The target is an SRPBCC domain-containing protein from Sphingomonadaceae. The site of interest combines aromatic side chains from its strands, a stretch of helix, and loops bearing both hydrophobic and charged residues.

Target sequence: MTAIGEDSLTITRHFAHPPEKVFAAFASAEAIAQWLAPHNSISLTVEAFHFASEGAYRFCYAKPDEGDLHLEGRFLTIDRPRRLSFSWCWLPPDIHAGIKSLVEIDFAPVPQGTKLTLHHSRLAELNMPQRHAEGWLGALGRLEQLLATKS

Starting design, a 91-residue minibinder: MRYRVRGRISEDGKEAILTDENGREYRYDANLIARGLEEAGLIRPDMSPEERRRVLERATQLVARAAGYLPPEEFNRAFWRLLRRLLSGPF

Co-folded model of the target and the binder:
């Protein structure tokens, strides 16, 4: 289920894995480098990753023929394995550079695994909610594939 | 700190006007920006004049936030480059 608002988006997705396993994929730079890009044509390098309250992260996204884009933020709430939140801010030359948005994720246990609810807010600019909804859907699909291949 | 760029569209709709932190104004061709946004589908013929104005203001503010307060020709080139990246970016 995907809902796209004027300045936010919400994605609900089920994973056939317990909350700790799904959560752990957000807590590892190695895991993030494998799934947190929307499709295989985009390379993700983790340049900084301090998974702790107030800890900073920085990602570099590279696409052939199109210069690098940098994303940075800080982890805000870490309530493992049930809740995670972090800020999300693109750097120049991205058109949305400087807009500090907020990602909030709930990992609810359900009989067959985890109901993940992702809310990305403060996306009040030019096509930003639609852009990020497409990106998140792609990345979460890759997360599902990653979890299926790891035991 | 939040990053902010102040901007508006002139009353006649022909200029996008940005104001820096020192109060200096930079004026850009709103029609050129609108044409790019129309080609990208971000402005459509069925939009109200007020919706169109809001989108123009936001786009102009975002270009300056990403690339700075450039001379008009450089600003136009930056606008097209950034718009192209928006349509093909990672998120």
């Amino acid at each position: 289920m995907t809902a796209i608002g004027e300045d936010s988006l919400t994605i609900t997705r089920h994973f056939a894995h317990p909350p700790e396993k799904v959560f752990a994929a957000f807590a590892s730079a190695e895991a993030i480098a494998q799934w947190l890009a929307p499709h295989n044509s985009i390379s993700l390098t983790v340049e900084a990753f301090h998974f702790a309250s107030e800890g900073a992260y920085r990602f570099c996204y590279a696409k052939p023929d199109e210069g690098d884009l940098h994303l940075e933020g800080r982890f805000l709430t870490i309530d493992r394995p049930r809740r995670l939140s972090f800020s999300w801010c693109w750097l120049p030359p991205d058109i949305h550079a400087g807009i500090k948005s907020l990602v909030e994720i709930d990992f609810a246990p359900v009989p067959q695994g985890t109901k993940l609810t992702l809310h990305h807010s403060r996306l009040a600019e030019l096509n930003m909610p639609q852009r990020h909804a497409e990106g998140w859907l792609g990345a979460l699909g890759r997360l599902e594939q990653l979890l299926a291949t790891k035991s | 700190m939040r990053y902010r760029v102040r901007g508006r569209i002139s009353e006649d709709g022909k200029e996008a006007i940005l104001t820096d932190e020192n109060g200096r104004e930079y004026r850009y061709d709103a029609n050129l920006i609108a044409r790019g946004l129309e080609e990208a589908g971000l402005i459509r013929p069925d939009m109200s004049p007020e919706e169109r104005r809001r989108v123009l203001e936001r786009a102009t503010q975002l270009v300056a936030r990403a690339a700075g307060y450039l001379p008009p020709e450089e600003f136009n080139r930056a606008f097209w480059r950034l718009l192209r990246r928006l349509l093909s970016g990672p998120f």

All structures here are computed, and every statement about binding is a prediction drawn from a modelled interface, not a measurement.

At the start, the binder's last residue, F91, lies against target Y61, W88, W90, H132, G135 and W136. Binder L42, A59, L62, L82 and L86 cover the target loops around I95 and L126. Each candidate makes one swap in the incumbent, the best design so far, and is compared with it.

What does Y28F do in the binder's third strand?

Result: The candidate is predicted to bind much more tightly and becomes the incumbent. Neither tyrosine nor phenylalanine keeps contact with the target here. Elsewhere, binder R65 gains a hydrogen bond to the backbone of target I95 and binder Y69 meets target P92, while binder S88 loses its hydrogen bond to target E66. Removing the hydroxyl may act indirectly, by changing how the binder's fold settles.

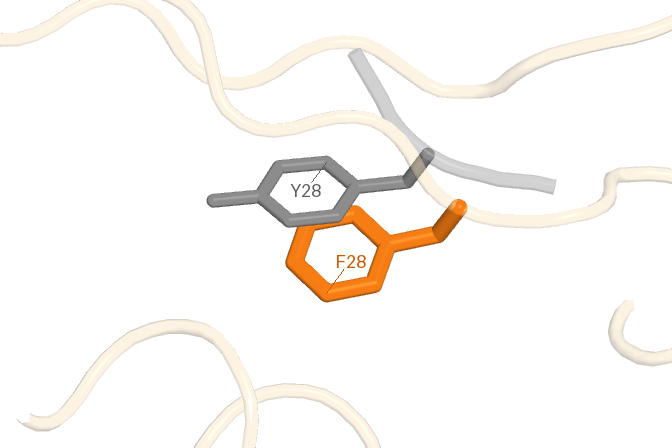
Y28F, with no target residue near enough to draw; close-ups show the old side chain gray, the new one orange and target residues blue. Throughout, dashed lines are the polar contacts of just the one model drawn; the discussion ignores those that don't recur across predictions.

How does R65E, in the binder's second helix, fare?

Result: It is predicted to bind far worse, so R65 stays. Glutamate touches target P92, but its side chain cannot donate the hydrogen bond that arginine makes to the target I95 backbone. The binder also shifts, forming some new contacts but losing others, including the salt bridge from its R58 to target E125. Both the missing bond and the shift may contribute.

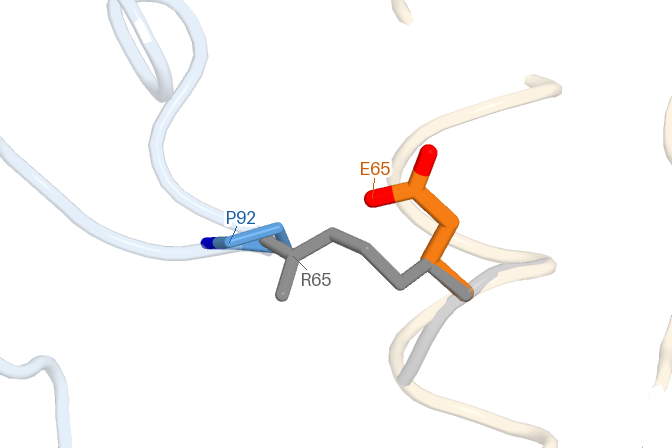
R65E, shown with target P92.

What happens with S88R, in the binder's tail?

Result: Predicted binding is about the same, and the incumbent stands. Serine and arginine each only graze target R131, which suggests that the longer, charged side chain finds no useful partner.

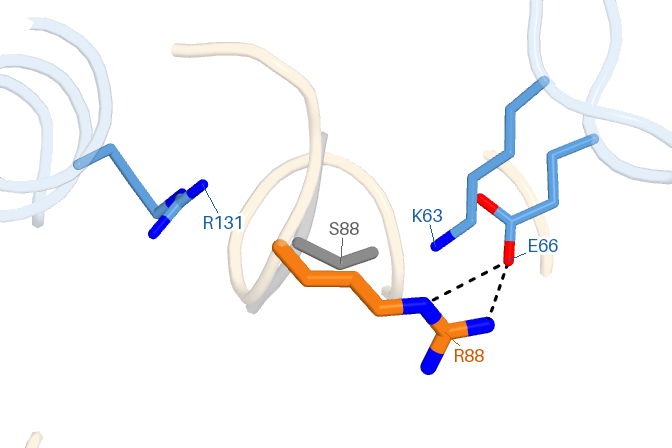
S88R, with target K63, E66 and R131.

What about P90D, further along the tail?

Result: The candidate is predicted to bind about as well and is not adopted. Proline rests against target P38, I42, Y61, L69 and W90. Aspartate keeps only P38 of these, but adds a hydrogen bond to target H39, a salt bridge with K63 and a backbone hydrogen bond to R131. The polar gains plausibly offset the lost hydrophobic contact.

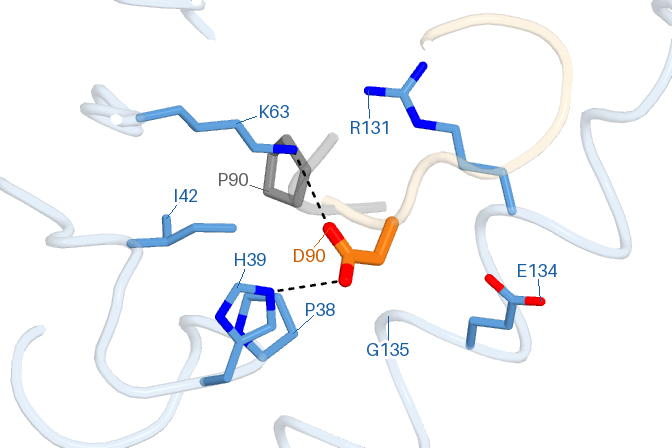
P90D, with target residues including P38, H39, K63 and R131.

What comes of A66W, in the binder's second helix?

Result: This design is predicted to bind much more weakly, and alanine is kept. Alanine sits at the edge of contact with target P93, D94 and I95. Tryptophan presses against target P92 and P93, while binder R65 loses its hydrogen bond to target I95 and binder P90 parts from target L69. The large ring probably keeps the helix from seating well against this loop.

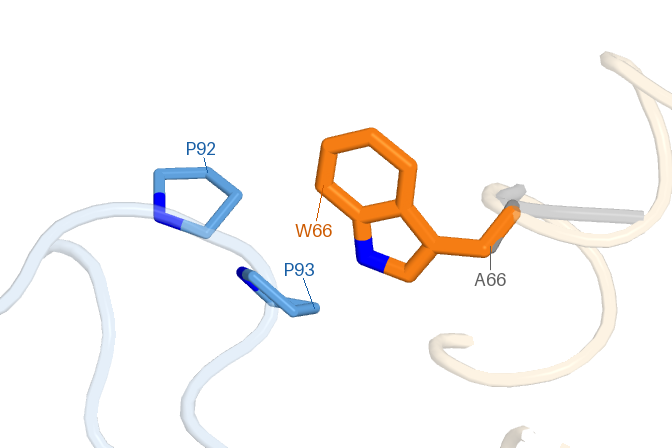
A66W, with target P92 and P93.

How does L70F, in the loop after that helix, compare?

Result: The candidate is predicted to bind better and becomes the incumbent, now carrying Y28F+L70F. Both side chains contact target P93, so no new partner explains the gain. Aromatic rings often stack well on proline, and phenylalanine may simply make the same contact better.

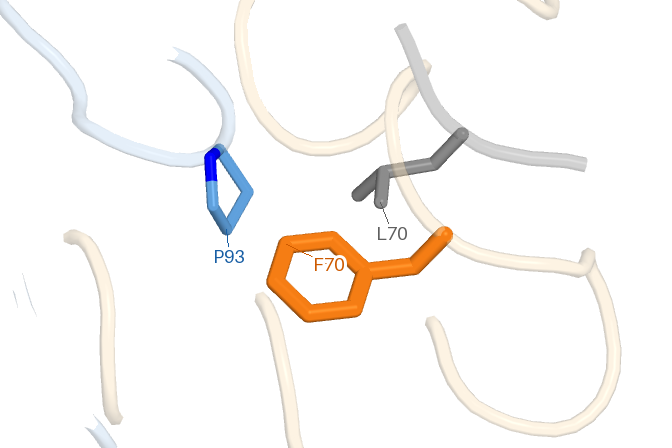
L70F, with target P93.

What is the effect of L32A, in the binder's first helix?

Result: Predicted binding is essentially unchanged, and the swap is not carried forward. Neither residue has a lasting contact with the target, and the interface apparently tolerates the smaller side chain.

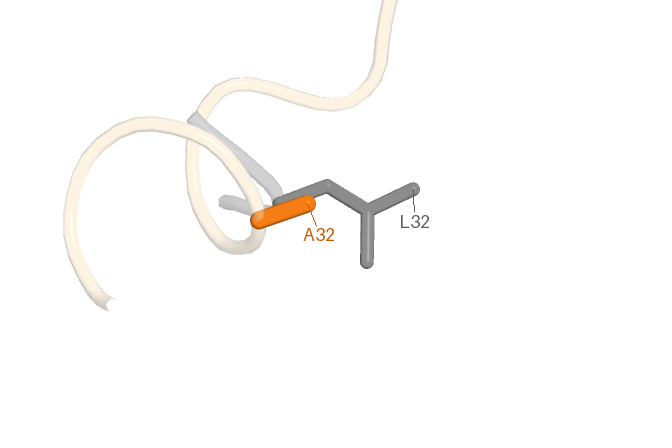
L32A, with no target residue near enough to draw.

What follows from L42D, in a binder loop?

Result: It is predicted to bind more weakly, so leucine stays. Aspartate touches the same target residues, L126 and N127. The likely cost is chemical: a carboxylate prefers water and is a poor partner for the hydrocarbon side chain of target L126.

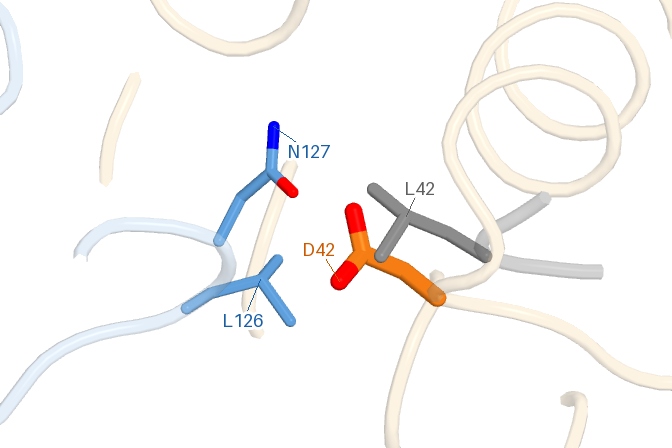
L42D, with target L126 and N127.

What does S88R do now that the incumbent carries L70F?

Result: Again the candidate is predicted to bind about as tightly, and serine remains. Either residue makes only glancing contact with target R131, as before.

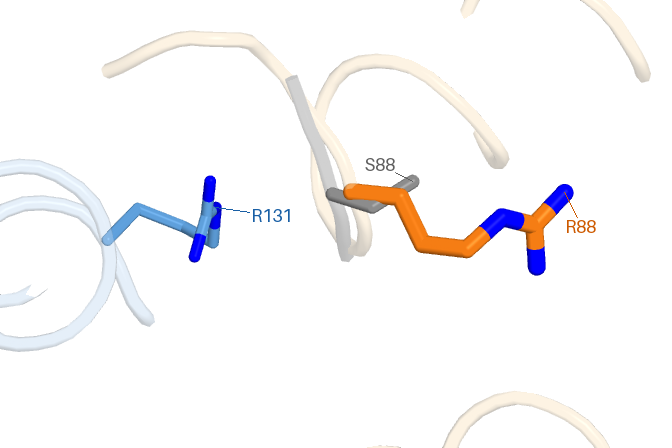
S88R, with target R131.

How does R85F, in the binder's third helix, turn out?

Result: The design is predicted to bind far worse and is set aside. Arginine lies along target L69 and I95 and forms a salt bridge with D94. Phenylalanine contacts target E66 and L69 and makes a backbone hydrogen bond to R131, but gives up the I95 contact and the salt bridge. The position seems to suit arginine's pairing of a long carbon stem with a positive tip.

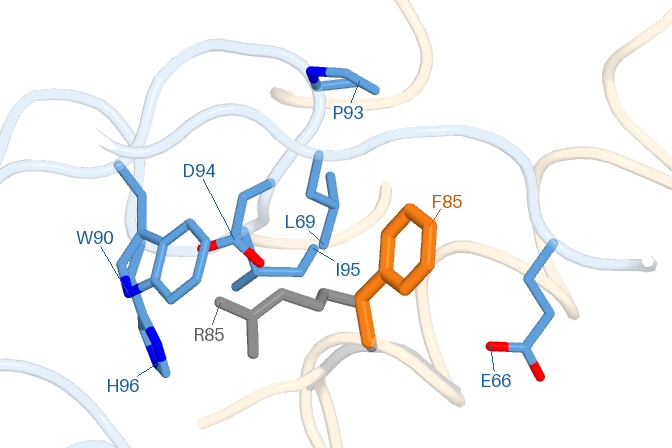
R85F, with target residues including E66, L69, D94 and I95.

What happens with F91M, at the binder's C-terminus?

Result: This candidate is predicted to bind much more weakly, so F91 is retained. Phenylalanine nestles among target P38, Y61, W88, W90, H132, G135 and W136. Methionine keeps much of that and adds backbone hydrogen bonds to target R131 and H132, but no longer fits against Y61 or H132. A flexible chain probably fills this aromatic pocket less well than a flat ring.

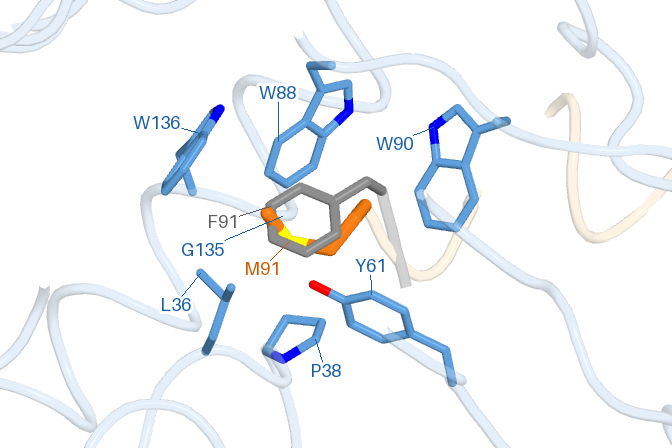
F91M, with target residues including Y61, W88, W90 and W136.

What does F91L do at the same position?

Result: It is predicted to bind far worse, and the incumbent holds. Of phenylalanine's partners, leucine keeps only target Y61, adding contact with target I42 and a backbone hydrogen bond to K63. It loses the pocket's tryptophans altogether. Together with methionine, this suggests that being hydrophobic is not enough here, and that the ring's size and shape matter.

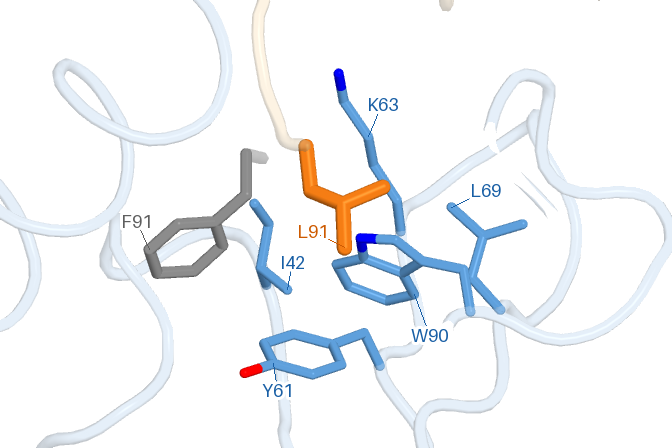
F91L, with target I42, Y61, K63, L69 and W90.

How does P90S, one residue earlier in the binder, fare?

Result: Predicted binding stays about level, and proline is kept. Serine gives up proline's contacts with target P38, I42, Y61 and L69, instead touching E134 and making a backbone hydrogen bond to R131. The backbone of binder F91 also gains a hydrogen bond to target K63. The tail seems able to trade one set of contacts for another.

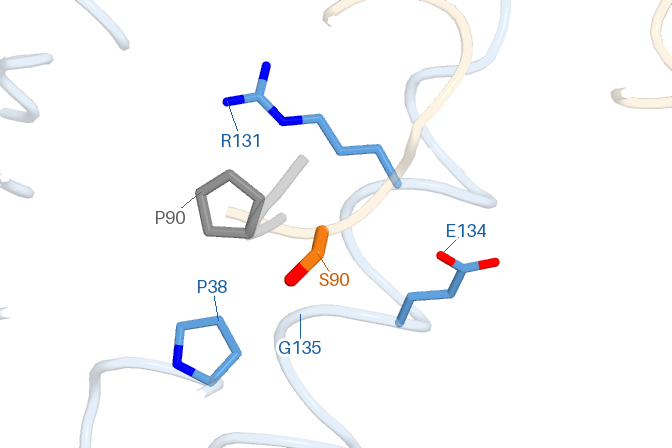
P90S, with target P38, R131, E134 and G135.

What comes of P90T?

Result: The candidate is predicted to bind about as well as the incumbent, which stays. Threonine retains only target P38 among proline's partners, and the backbone hydrogen bonds to target R131 and K63 appear as they do with serine. Every replacement tried here bonds to target R131 through its backbone, which may help make up for the lost proline contacts.

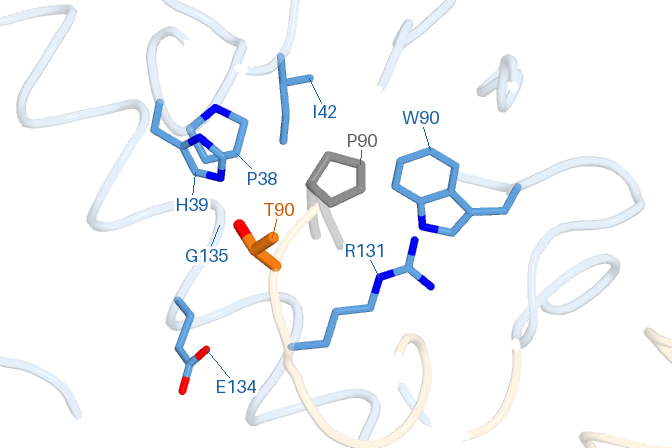
P90T, with target residues including P38, I42 and R131.

What is the effect of L42V, in the binder loop facing target L126?

Result: This design is predicted to bind worse and is dropped. Valine, like leucine, meets target L126 and N127, so the contacts alone do not explain the decline. Since both valine and aspartate fall short, the position probably needs leucine's reach as well as its nonpolar character.

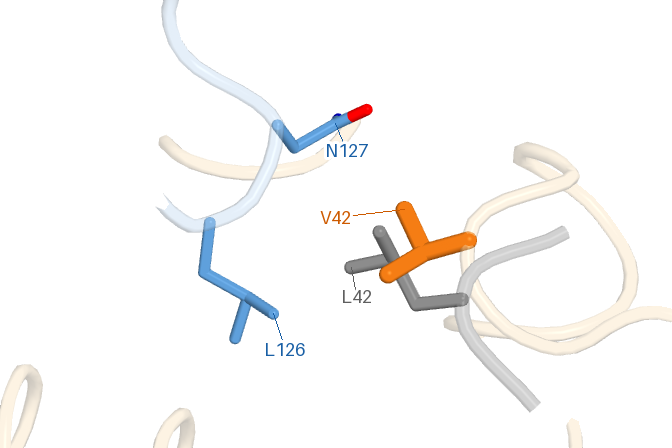
L42V, with target L126 and N127.

How does L62F, in the binder's second helix, compare?

Result: It is predicted to bind more weakly, so L62 stays. Phenylalanine keeps leucine's partners, target I95, E125 and L126, and binder L82 gains contact with target I95. No lost contact accounts for the outcome, though the rigid ring may fit less comfortably between the two target loops.

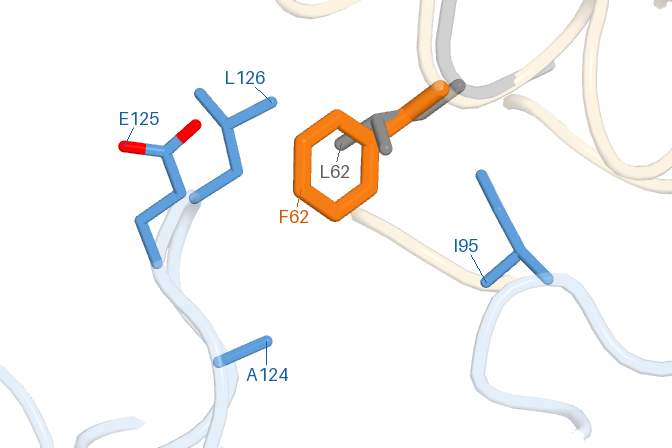
L62F, with target I95, A124, E125 and L126.

The best design overall is Y28F+L70F. It is predicted to bind much more tightly than the starting design, and its interface is modelled with confidence.

Final sequence: MRYRVRGRISEDGKEAILTDENGREYRFDANLIARGLEEAGLIRPDMSPEERRRVLERATQLVARAAGYFPPEEFNRAFWRLLRRLLSGPF

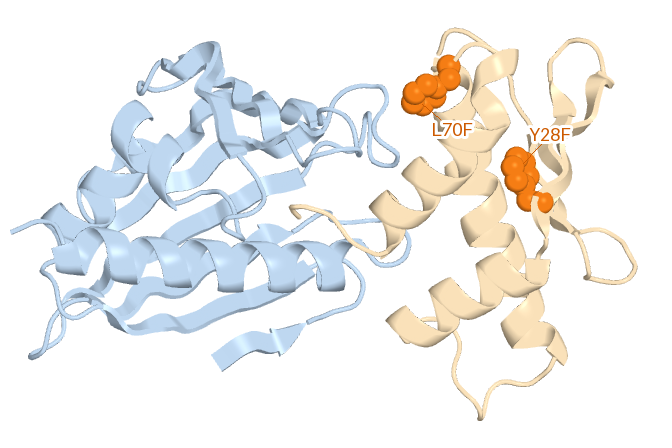
The whole final complex, with the target pale blue, the binder pale orange and the side chains from Y28F+L70F as orange spheres.

For this target, the predictions favor a binder that fills the aromatic pocket and covers the neighboring loops. Binder position 91 wants phenylalanine among target Y61, W88, W90 and W136. Leucines at binder 42 and 62 suit the surface around target L126, and phenylalanine at 70 suits target P93. Arginine is favored at binder 85, where it pairs with target D94, and over glutamate at 65. Binder 66 does better small, and away from the interface, 28 does better as phenylalanine than as tyrosine.

Binder positions 32, 88 and 90 accept the swaps tried with little predicted change. The predictions argue against an aliphatic side chain at 91, a negative charge at 42 or 65, a shorter side chain at 42, and bulky rings at 62, 66 or 85.